The starting design was a 63-residue minibinder against allophanate hydrolase 2 subunit 1 from Actinomycetes. All structures and binding effects described here were computed, not measured.

Target sequence: MLVEVPDAVAAASLAAWARRVGLAAEEVVPGAATVLVDGADPSAVREALDAWPGDTAPVGPGEPEEEVRIEVQYDGPDLGLVAAHWGCTEAEVVDRHTSLELVSAFCGFAPGFAYLAGLPEEWAVPRLPSPRPRVPAGSVAVADRWCAVYPTASPGGWRLIGTTTATLWDVGRRPPALLAPGTRVRFVAA

Starting design: SNSGANMGPKQMKEWLKLQKQEADDYIEFLSEADEEDFMELLRQFKIFMEELAEVVDEFLEAQ

Predicted complex (target, then binder):
């Protein structure tokens, strides 16, 4: 069953809500503007939706869940630009970024690249006006309302705030992507 | 990746817009690259196109 929502933040909120209220489903997968609820009774889904307080519902401290923590050195070349855009210090950028409770909405671009939802609208930043010809692997980045980590070196226009040594794609894992859709993610300062 | 299998048409349309941004970056740098950089960028672009195709295939197979 596919549920339409206004945006990825609403999708993350609804997915977290469905898990918190114990909706019996095989999968609950937030997307950019939808939530896939697979293997659930339609009337149970409708009941959960009717009880959902909307995109302001808590995403955090629901049921205990697997959360992937990614350690970051906040040494990115755009850290100061993000600070200027937010009207704060670089230390405050780190505090804000590590405070985010993120959810992988979908993968794309490259194996292991996940579009992480959960950046508030007021913290959205535009892409660089001119992209970099080479963004290093492990670059931690933000653009618009998205957070991500570049799994391999590539061109890119996202604002680079730090680096990680986390392995985003490993064929020995199941699934190979560290940040498969639906994965809860938190960044932590190394 | 299972991304395409977990999307509806509306999500696929939004996802394709995100991929367009990345494709535009590759094409810009491919058009300006010298010979050595061109070959490396083209290899990276091939990987991007393979990932794009895989997600689309997953979407089509799930419908």
């Amino acid at each position: 069953m596919l549920v339409e929502v206004p945006d990825a933040v609403a999708a993350a909120s609804l997915a977290a809500w469905a898990r918190r209220v114990g909706l019996a489903a095989e999968e609950v997968v937030p997307g950019a503007a939808t939530v896939l609820v697979d293997g659930a009774d339609p009337s149970a889904v409708r009941e959960a939706l009717d009880a959902w307080p909307g995109d302001t519902a808590p995403v955090g401290p629901g049921e205990p869940e697997e959360e992937v923590r990614i350690e970051v050195q906040y040494d990115g070349p755009d850290l100061g630009l993000v600070a200027a855009h937010w009207g704060c210090t670089e230390a405050e950028v780190v505090d804000r970024h590590t405070s985010l409770e993120l959810v992988s909405a979908f993968c794309g671009f490259a194996p292991g690249f996940a579009y992480l939802a959960g950046l508030p609208e007021e913290w959205a930043v535009p892409r660089l006006p001119s992209p970099r010809p080479r963004v290093p692997a492990g670059s931690v980045a933000v653009a618009d309302r998205w957070c991500a980590v570049y799994p391999t070196a590539s061109p890119g226009g996202w604002r680079l705030i730090g680096t990680t040594t986390a392995t985003l794609w490993d064929v020995g894992r199941r699934p190979p992507a560290l940040l498969a859709p639906g994965t809860r993610v938190r960044f932590v300062a190394a | 990746s299972n991304s395409g299998a977990n999307m509806g048409p509306k999500q696929m349309k939004e996802w394709l817009k995100l991929q367009k941004q990345e494709a535009d970056d590759y094409i810009e740098f491919l058009s300006e690259a010298d010979e050595e950089d061109f070959m490396e960028l083209l290899r990276q672009f091939k990987i991007f196109m393979e990932e794009l195709a895989e997600v689309v295939d997953e979407f089509l197979e799930a419908q």

The binder's first helix made most of the interface, running from the target's Phe106, Tyr115 and Trp146, past Phe109 and Arg127, to a proline-rich patch at Pro131, Pro133 and Pro155. Its N-terminal loop lay against target Phe106 and Cys107, and its second helix covered the target's Gly108–Pro111 loop.

## Mutant 1: Glu22→Asp

Binder Glu22, in the first helix, touched target Phe109, formed a salt bridge with Arg127 and hydrogen-bonded to Trp158. In the model, Glu22→Asp appeared to leave the design worse at binding. Aspartate kept the packing and salt bridge but lost the hydrogen bond, suggesting that charge could not make up for shorter reach.

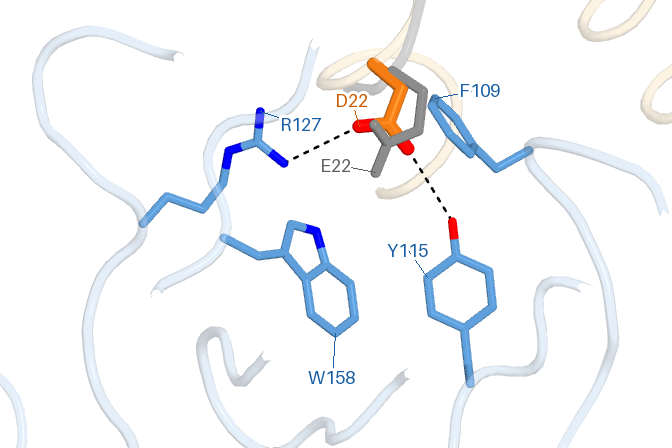
Glu22→Asp, with the old side chain gray, the new one orange, and target Phe109, Tyr115, Arg127 and Trp158 blue. The close-ups each come from a single predicted structure, whose polar contacts are dashed; the description keeps to bonds found in a majority of the models.

## Mutant 2: Trp15→Met + Glu22→Tyr

Binder Glu22 was replaced along with Trp15, which rested on target Phe106 and Gly108 and bonded to the Cys107 backbone. The predicted outcome was a steep decline in binding. The mutant could not be placed reliably, so neither the lost indole nor the bulky tyrosine could be singled out.

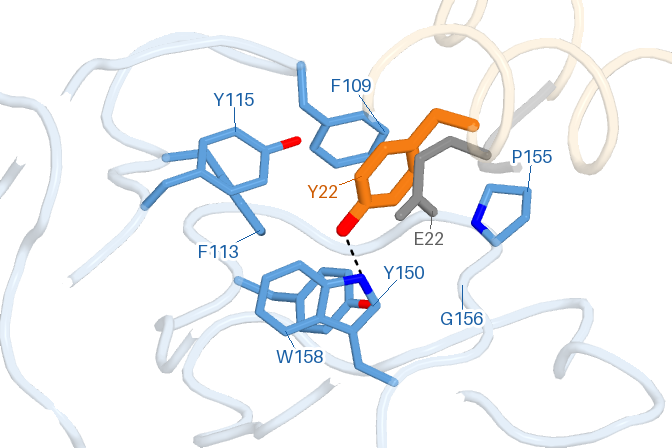
Glu22→Tyr among target Phe109, Phe113, Tyr115 and Trp158.

## Mutant 3: Phe48→Met

Binder Phe48, in the second helix, leaned on target Phe109. When Phe48→Met was introduced, predicted binding was essentially unchanged. Methionine kept that contact, so an aromatic ring seemed unnecessary here. The starting design remained the current lead.

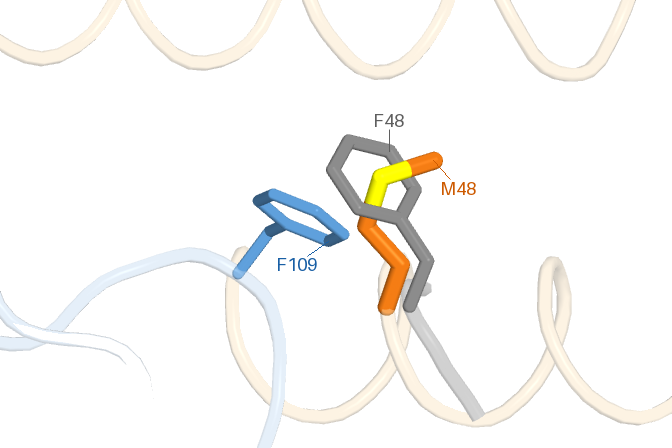
Phe48→Met beside target Phe109.

## Mutant 4: Ser3→Ala

In the binder's N-terminal loop, Ser3 touched target Phe106 and hydrogen-bonded to the Cys107 backbone. With alanine in its place, computed affinity fell. Ala3 only grazed Cys107, and the lost hydrogen bond had probably helped to anchor the loop.

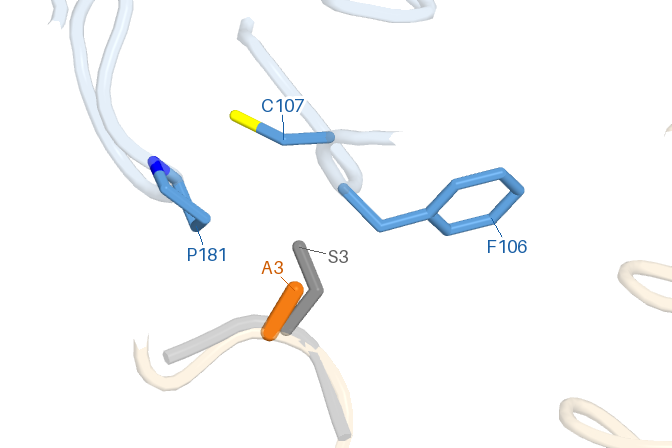
Ser3→Ala with target Phe106, Cys107 and Pro181.

## Mutant 5: Lys10→Gly + Gln11→His

Early in the binder's first helix, Lys10 had no lasting target contact and Gln11 just brushed target Thr34. In the model, mutating both appeared to weaken binding. His11 gained hydrogen bonds to Thr34, so the contacts did not explain the decline. Glycine may have loosened the helix, but it was not tested alone.

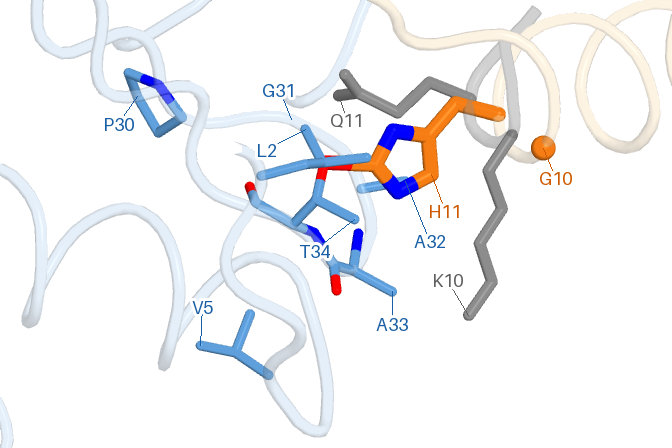
Lys10→Gly + Gln11→His near target Leu2, Val5 and Pro30 through Thr34.

## Mutant 6: Glu14→Asp + Glu22→Lys

This pair shortened binder Glu14, which had no steady partner on the target, and reversed the charge of Glu22, which paired with target Arg127. The predicted result was poorer binding. No dependable pose emerged, although repulsion between lysine and Arg127 was a plausible contributor.

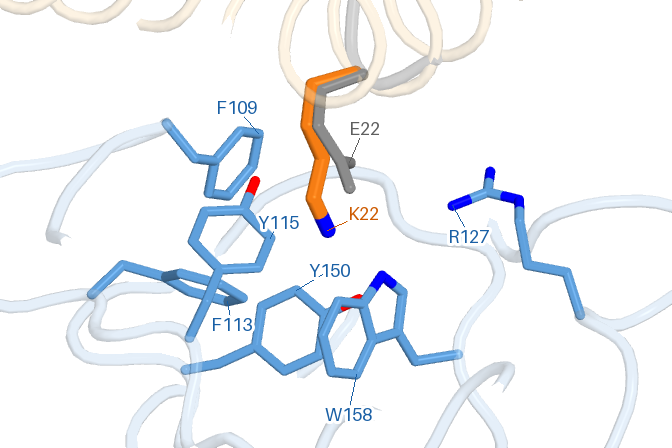
Glu22→Lys laid onto the earlier design's pose, with target Phe109, Tyr115, Arg127 and Trp158.

## Mutant 7: Gln21→Trp + Glu22→Thr

Binder Gln21 and Glu22 both contacted target Arg127. When tryptophan and threonine replaced them in the current lead, modelled binding was greatly weakened. The binder's placement became uncertain. Tryptophan's bulk or threonine's short, branched side chain, which suits helices poorly, could have been responsible.

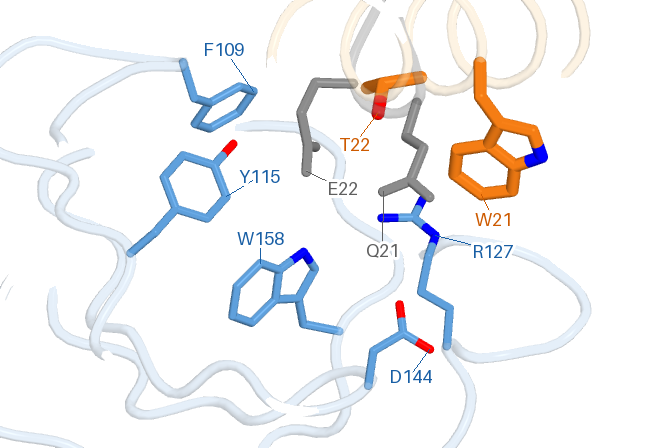
Gln21→Trp + Glu22→Thr laid onto the earlier design's pose, with target Phe109, Arg127 and Asp144.

## Mutant 8: Gln11→His + Glu22→Thr

Binder Gln11 lay at the edge of target Thr34, while Glu22 met Phe109, Arg127 and Trp158. With histidine and threonine put in, predicted affinity dropped. There was no trustworthy pose to interpret. Both mutations had appeared in other unfavorable pairs, but neither was isolated.

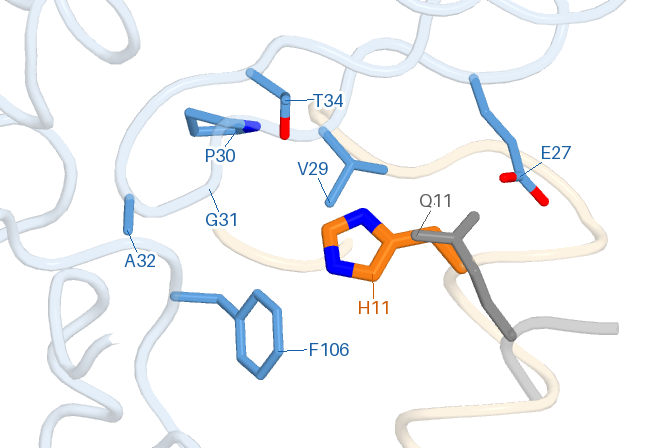
Gln11→His with target Glu27, Thr34 and Phe106.

## Mutant 9: Asn6→Val + Phe29→Tyr

The binder's loop residue Asn6 touched target Leu36, and Phe29, late in the first helix, covered target Pro131, Arg132, Pro133 and Pro155. In the model, the pair of mutations appeared to make a poorer binder. Its position was too uncertain to show whether the lost amide or the added hydroxyl mattered.

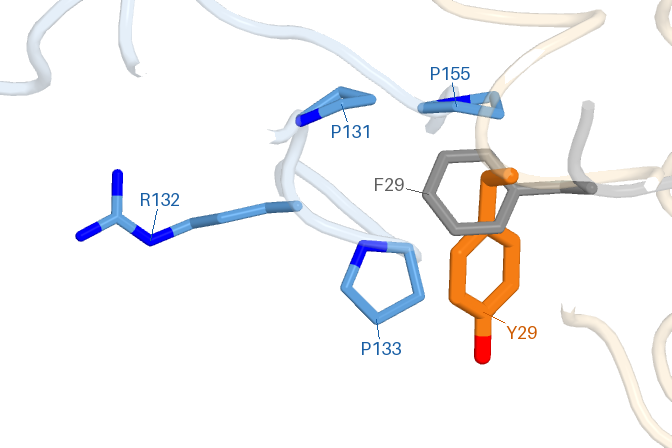
Phe29→Tyr with target Pro131, Arg132, Pro133 and Pro155.

## Mutant 10: Ser3→Trp

Binder Ser3, bonded to the backbone of target Cys107, was changed to tryptophan. The computed outcome was a decline in binding. The indole lay against target Phe106, Cys107 and Pro181 but, like alanine, lacked the hydrogen bond. Extra nonpolar surface apparently did not replace it.

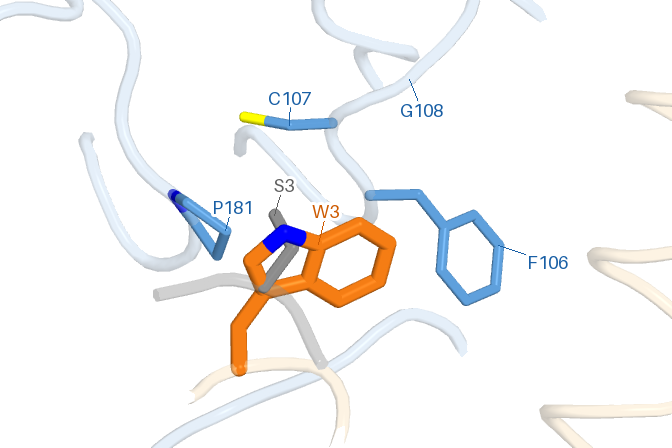
Ser3→Trp with target Phe106, Cys107, Gly108 and Pro181.

## Mutant 11: Ser3→Gln + Glu22→Gln

Binder Ser3 held the backbone of target Cys107, and Glu22 held Arg127 and Trp158. When glutamine was introduced at both positions, predicted binding improved, and this mutant became the current lead.

Gln3 kept the backbone hydrogen bond and also packed against Cys107. Gln22 stayed on target Phe109 but gave up the salt bridge and the Trp158 bond, so neither was indispensable. Glutamine may have suited position 3 by combining bonding with packing, and position 22 by preserving glutamate's length, but their contributions could not be separated.

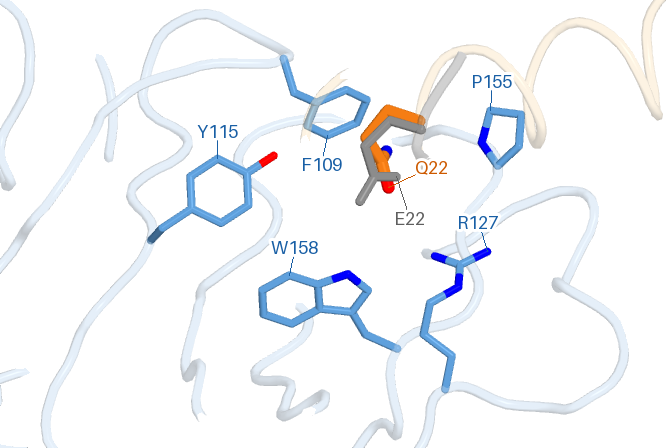
Glu22→Gln with target Phe109, Tyr115, Arg127 and Trp158.

## Mutant 12: Gln19→Leu

Binder Gln19, midway along the first helix, hydrogen-bonded to target Tyr115 and the Phe109 backbone. With leucine there, predicted affinity held, and the mutation was not kept. Leu19 packed against both residues while binder Gln22 picked up a bond to Tyr115, which probably offset the loss.

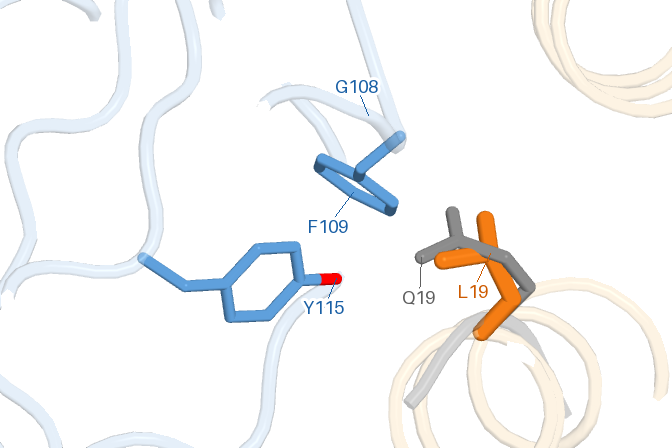
Gln19→Leu with target Gly108, Phe109 and Tyr115.

## Mutant 13: Gln19→Phe + Gln22→Leu

Both binder glutamines beside target Phe109 were exchanged for hydrophobic residues. In the model, this appeared to leave the design far worse at binding. No reliable pose was found. Unlike the preceding mutant, this one had no side chain at either position able to hydrogen-bond to target Tyr115, though crowding by phenylalanine was also a possible cause.

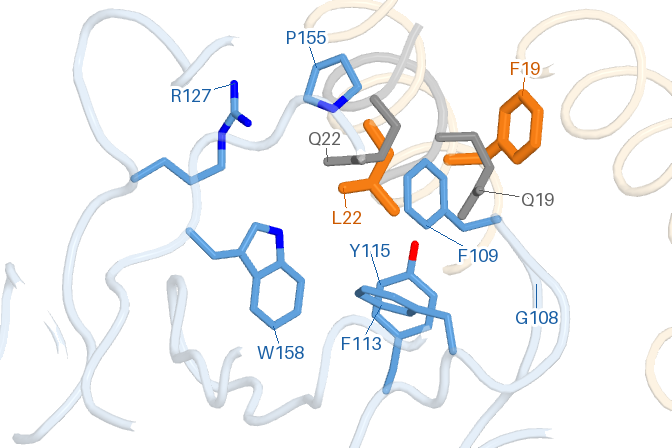
Gln19→Phe + Gln22→Leu among target Phe109, Tyr115, Arg127 and Trp158.

## Mutant 14: Phe29→Ala

Binder Phe29, spread across target Pro131 through Pro133 and Pro155, was cut back to alanine. The predicted outcome was improved binding, and the mutation joined Gln3 and Gln22 in the current lead.

Ala29 still touched Pro133 and Pro155. Binder Gln22 and Asp25 gained hydrogen bonds to the backbones of target Pro155 and Gly157, respectively. Removing the ring may have let the helix settle closer to that loop.

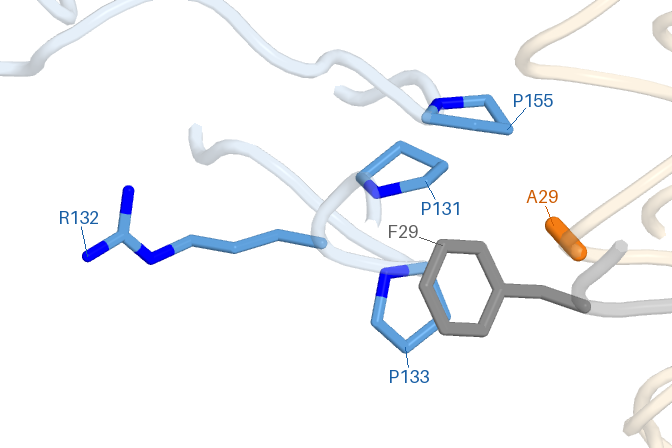
Phe29→Ala with target Pro131, Arg132, Pro133 and Pro155.

## Mutant 15: Gln21→Glu + Glu51→Arg

Binder Gln21 rested on target Arg127, while Glu51, in the second helix, now only skimmed target Phe109 and Pro111. When both mutations entered the current lead, modelled binding stayed about the same, and neither was carried forward. Arg51 packed against Phe109, but Glu21 sat near the like charge of target Asp144 and binder Gln19 lost its backbone bond. These effects may have cancelled.

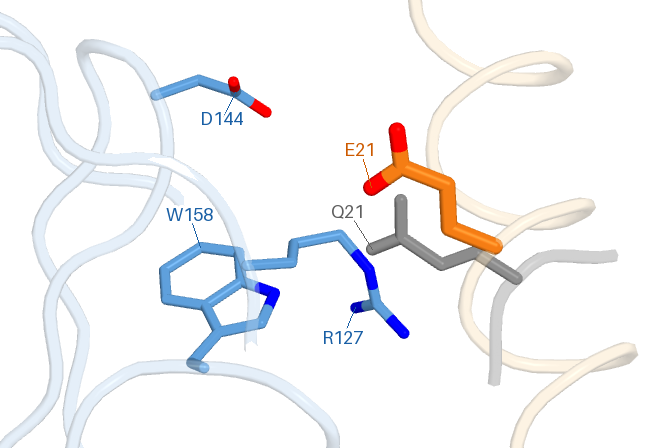
Gln21→Glu with target Arg127, Asp144 and Trp158.

## Mutant 16: Asp25→Gln

Binder Asp25, in the first helix, formed a salt bridge with target Arg127, touched Pro131, Pro155 and Gly156, and bonded to the Gly157 backbone. With glutamine substituted, computed affinity fell sharply.

Gln25 kept the Gly157 bond but lost the salt bridge, and binder Gln22 lost its bond to Pro155. With position 22 already neutral, Asp25 had supplied the binder's remaining salt bridge to Arg127, which likely made its loss costly.

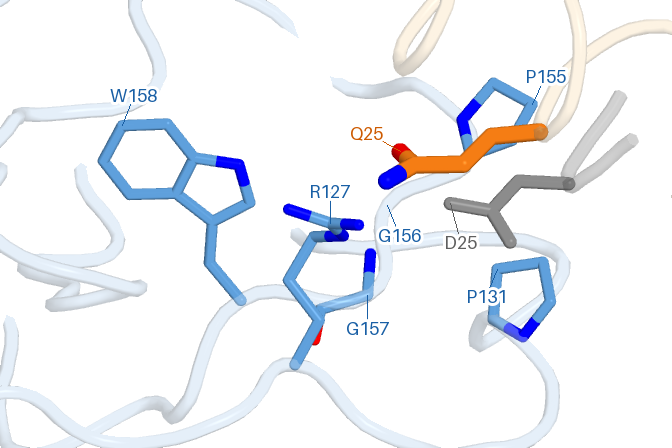
Asp25→Gln with target Arg127, Pro131 and Pro155 through Trp158.

## Mutant 17: Phe48→Gly

Binder Phe48, still lying against target Phe109, was stripped of its side chain. In the model, Phe48→Gly appeared to leave the design far better at binding, and the mutation was kept.

Gly48 hardly reached Phe109, but binder Gln19 now packed against target Gly108 and Phe109, and binder Glu14 gained a salt bridge with target Arg145. The bond from binder Gln22 to target Pro155 was lost. Since the fairly large methionine had changed little in the starting design, removing bulk may have been what allowed the binder to reseat.

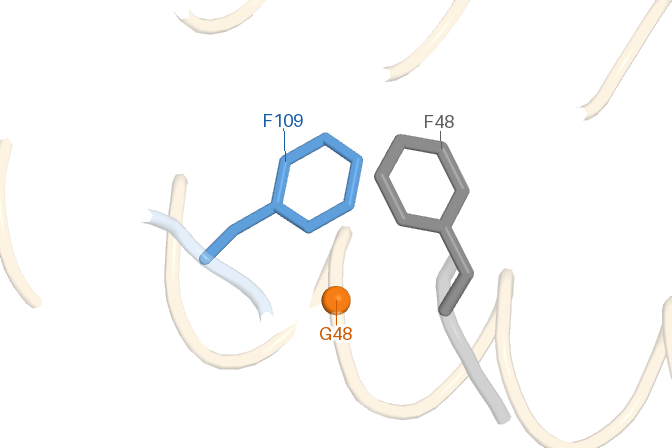
Phe48→Gly beside target Phe109.

## The final design and what the target favors

The best design carried Ser3→Gln + Glu22→Gln + Phe29→Ala + Phe48→Gly. It had a confidently modelled interface and was predicted to bind far better than the start.

Final sequence: SNQGANMGPKQMKEWLKLQKQQADDYIEALSEADEEDFMELLRQFKIGMEELAEVVDEFLEAQ

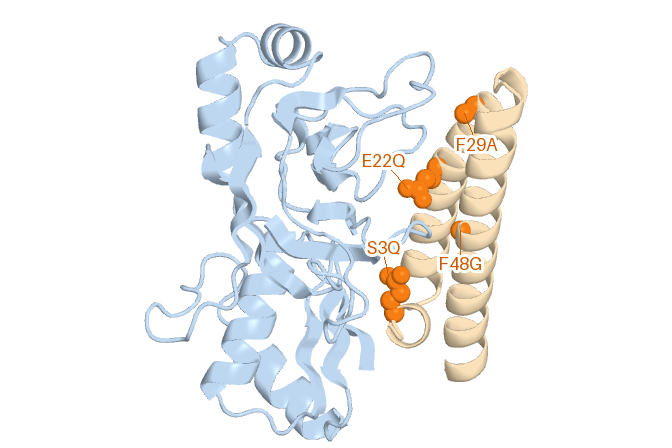
The whole final complex, with the target pale blue, the binder pale orange and the side chains that differ from the start as orange spheres.

The predictions favored an interface carried by the first helix. Binder Trp15 and Leu18, helped by the loop's Met7, covered the aromatic patch around target Phe106, although none was varied alone. Binder Gln19, Gln22, Ala23 and Tyr26 gathered around target Phe109, and Asp25 paired with target Arg127.

On the binder, they favored an acidic residue at position 25, a side chain at 3 that can hydrogen-bond to the target's Cys107 backbone, and a polar one of glutamine's length at 22. Position 19 accepted glutamine or leucine. Small residues were preferred at 29, facing the target's prolines, and at 48, facing Phe109, even though the original rings made more direct contact.

The predictions argued against replacing binder Asp25 with a neutral residue, giving up the hydrogen bond at 3, or shortening the side chain at 22. Aromatic, basic or branched residues at 22 also looked unfavorable, as did making 19 and 22 both hydrophobic, but that evidence came only from paired mutations.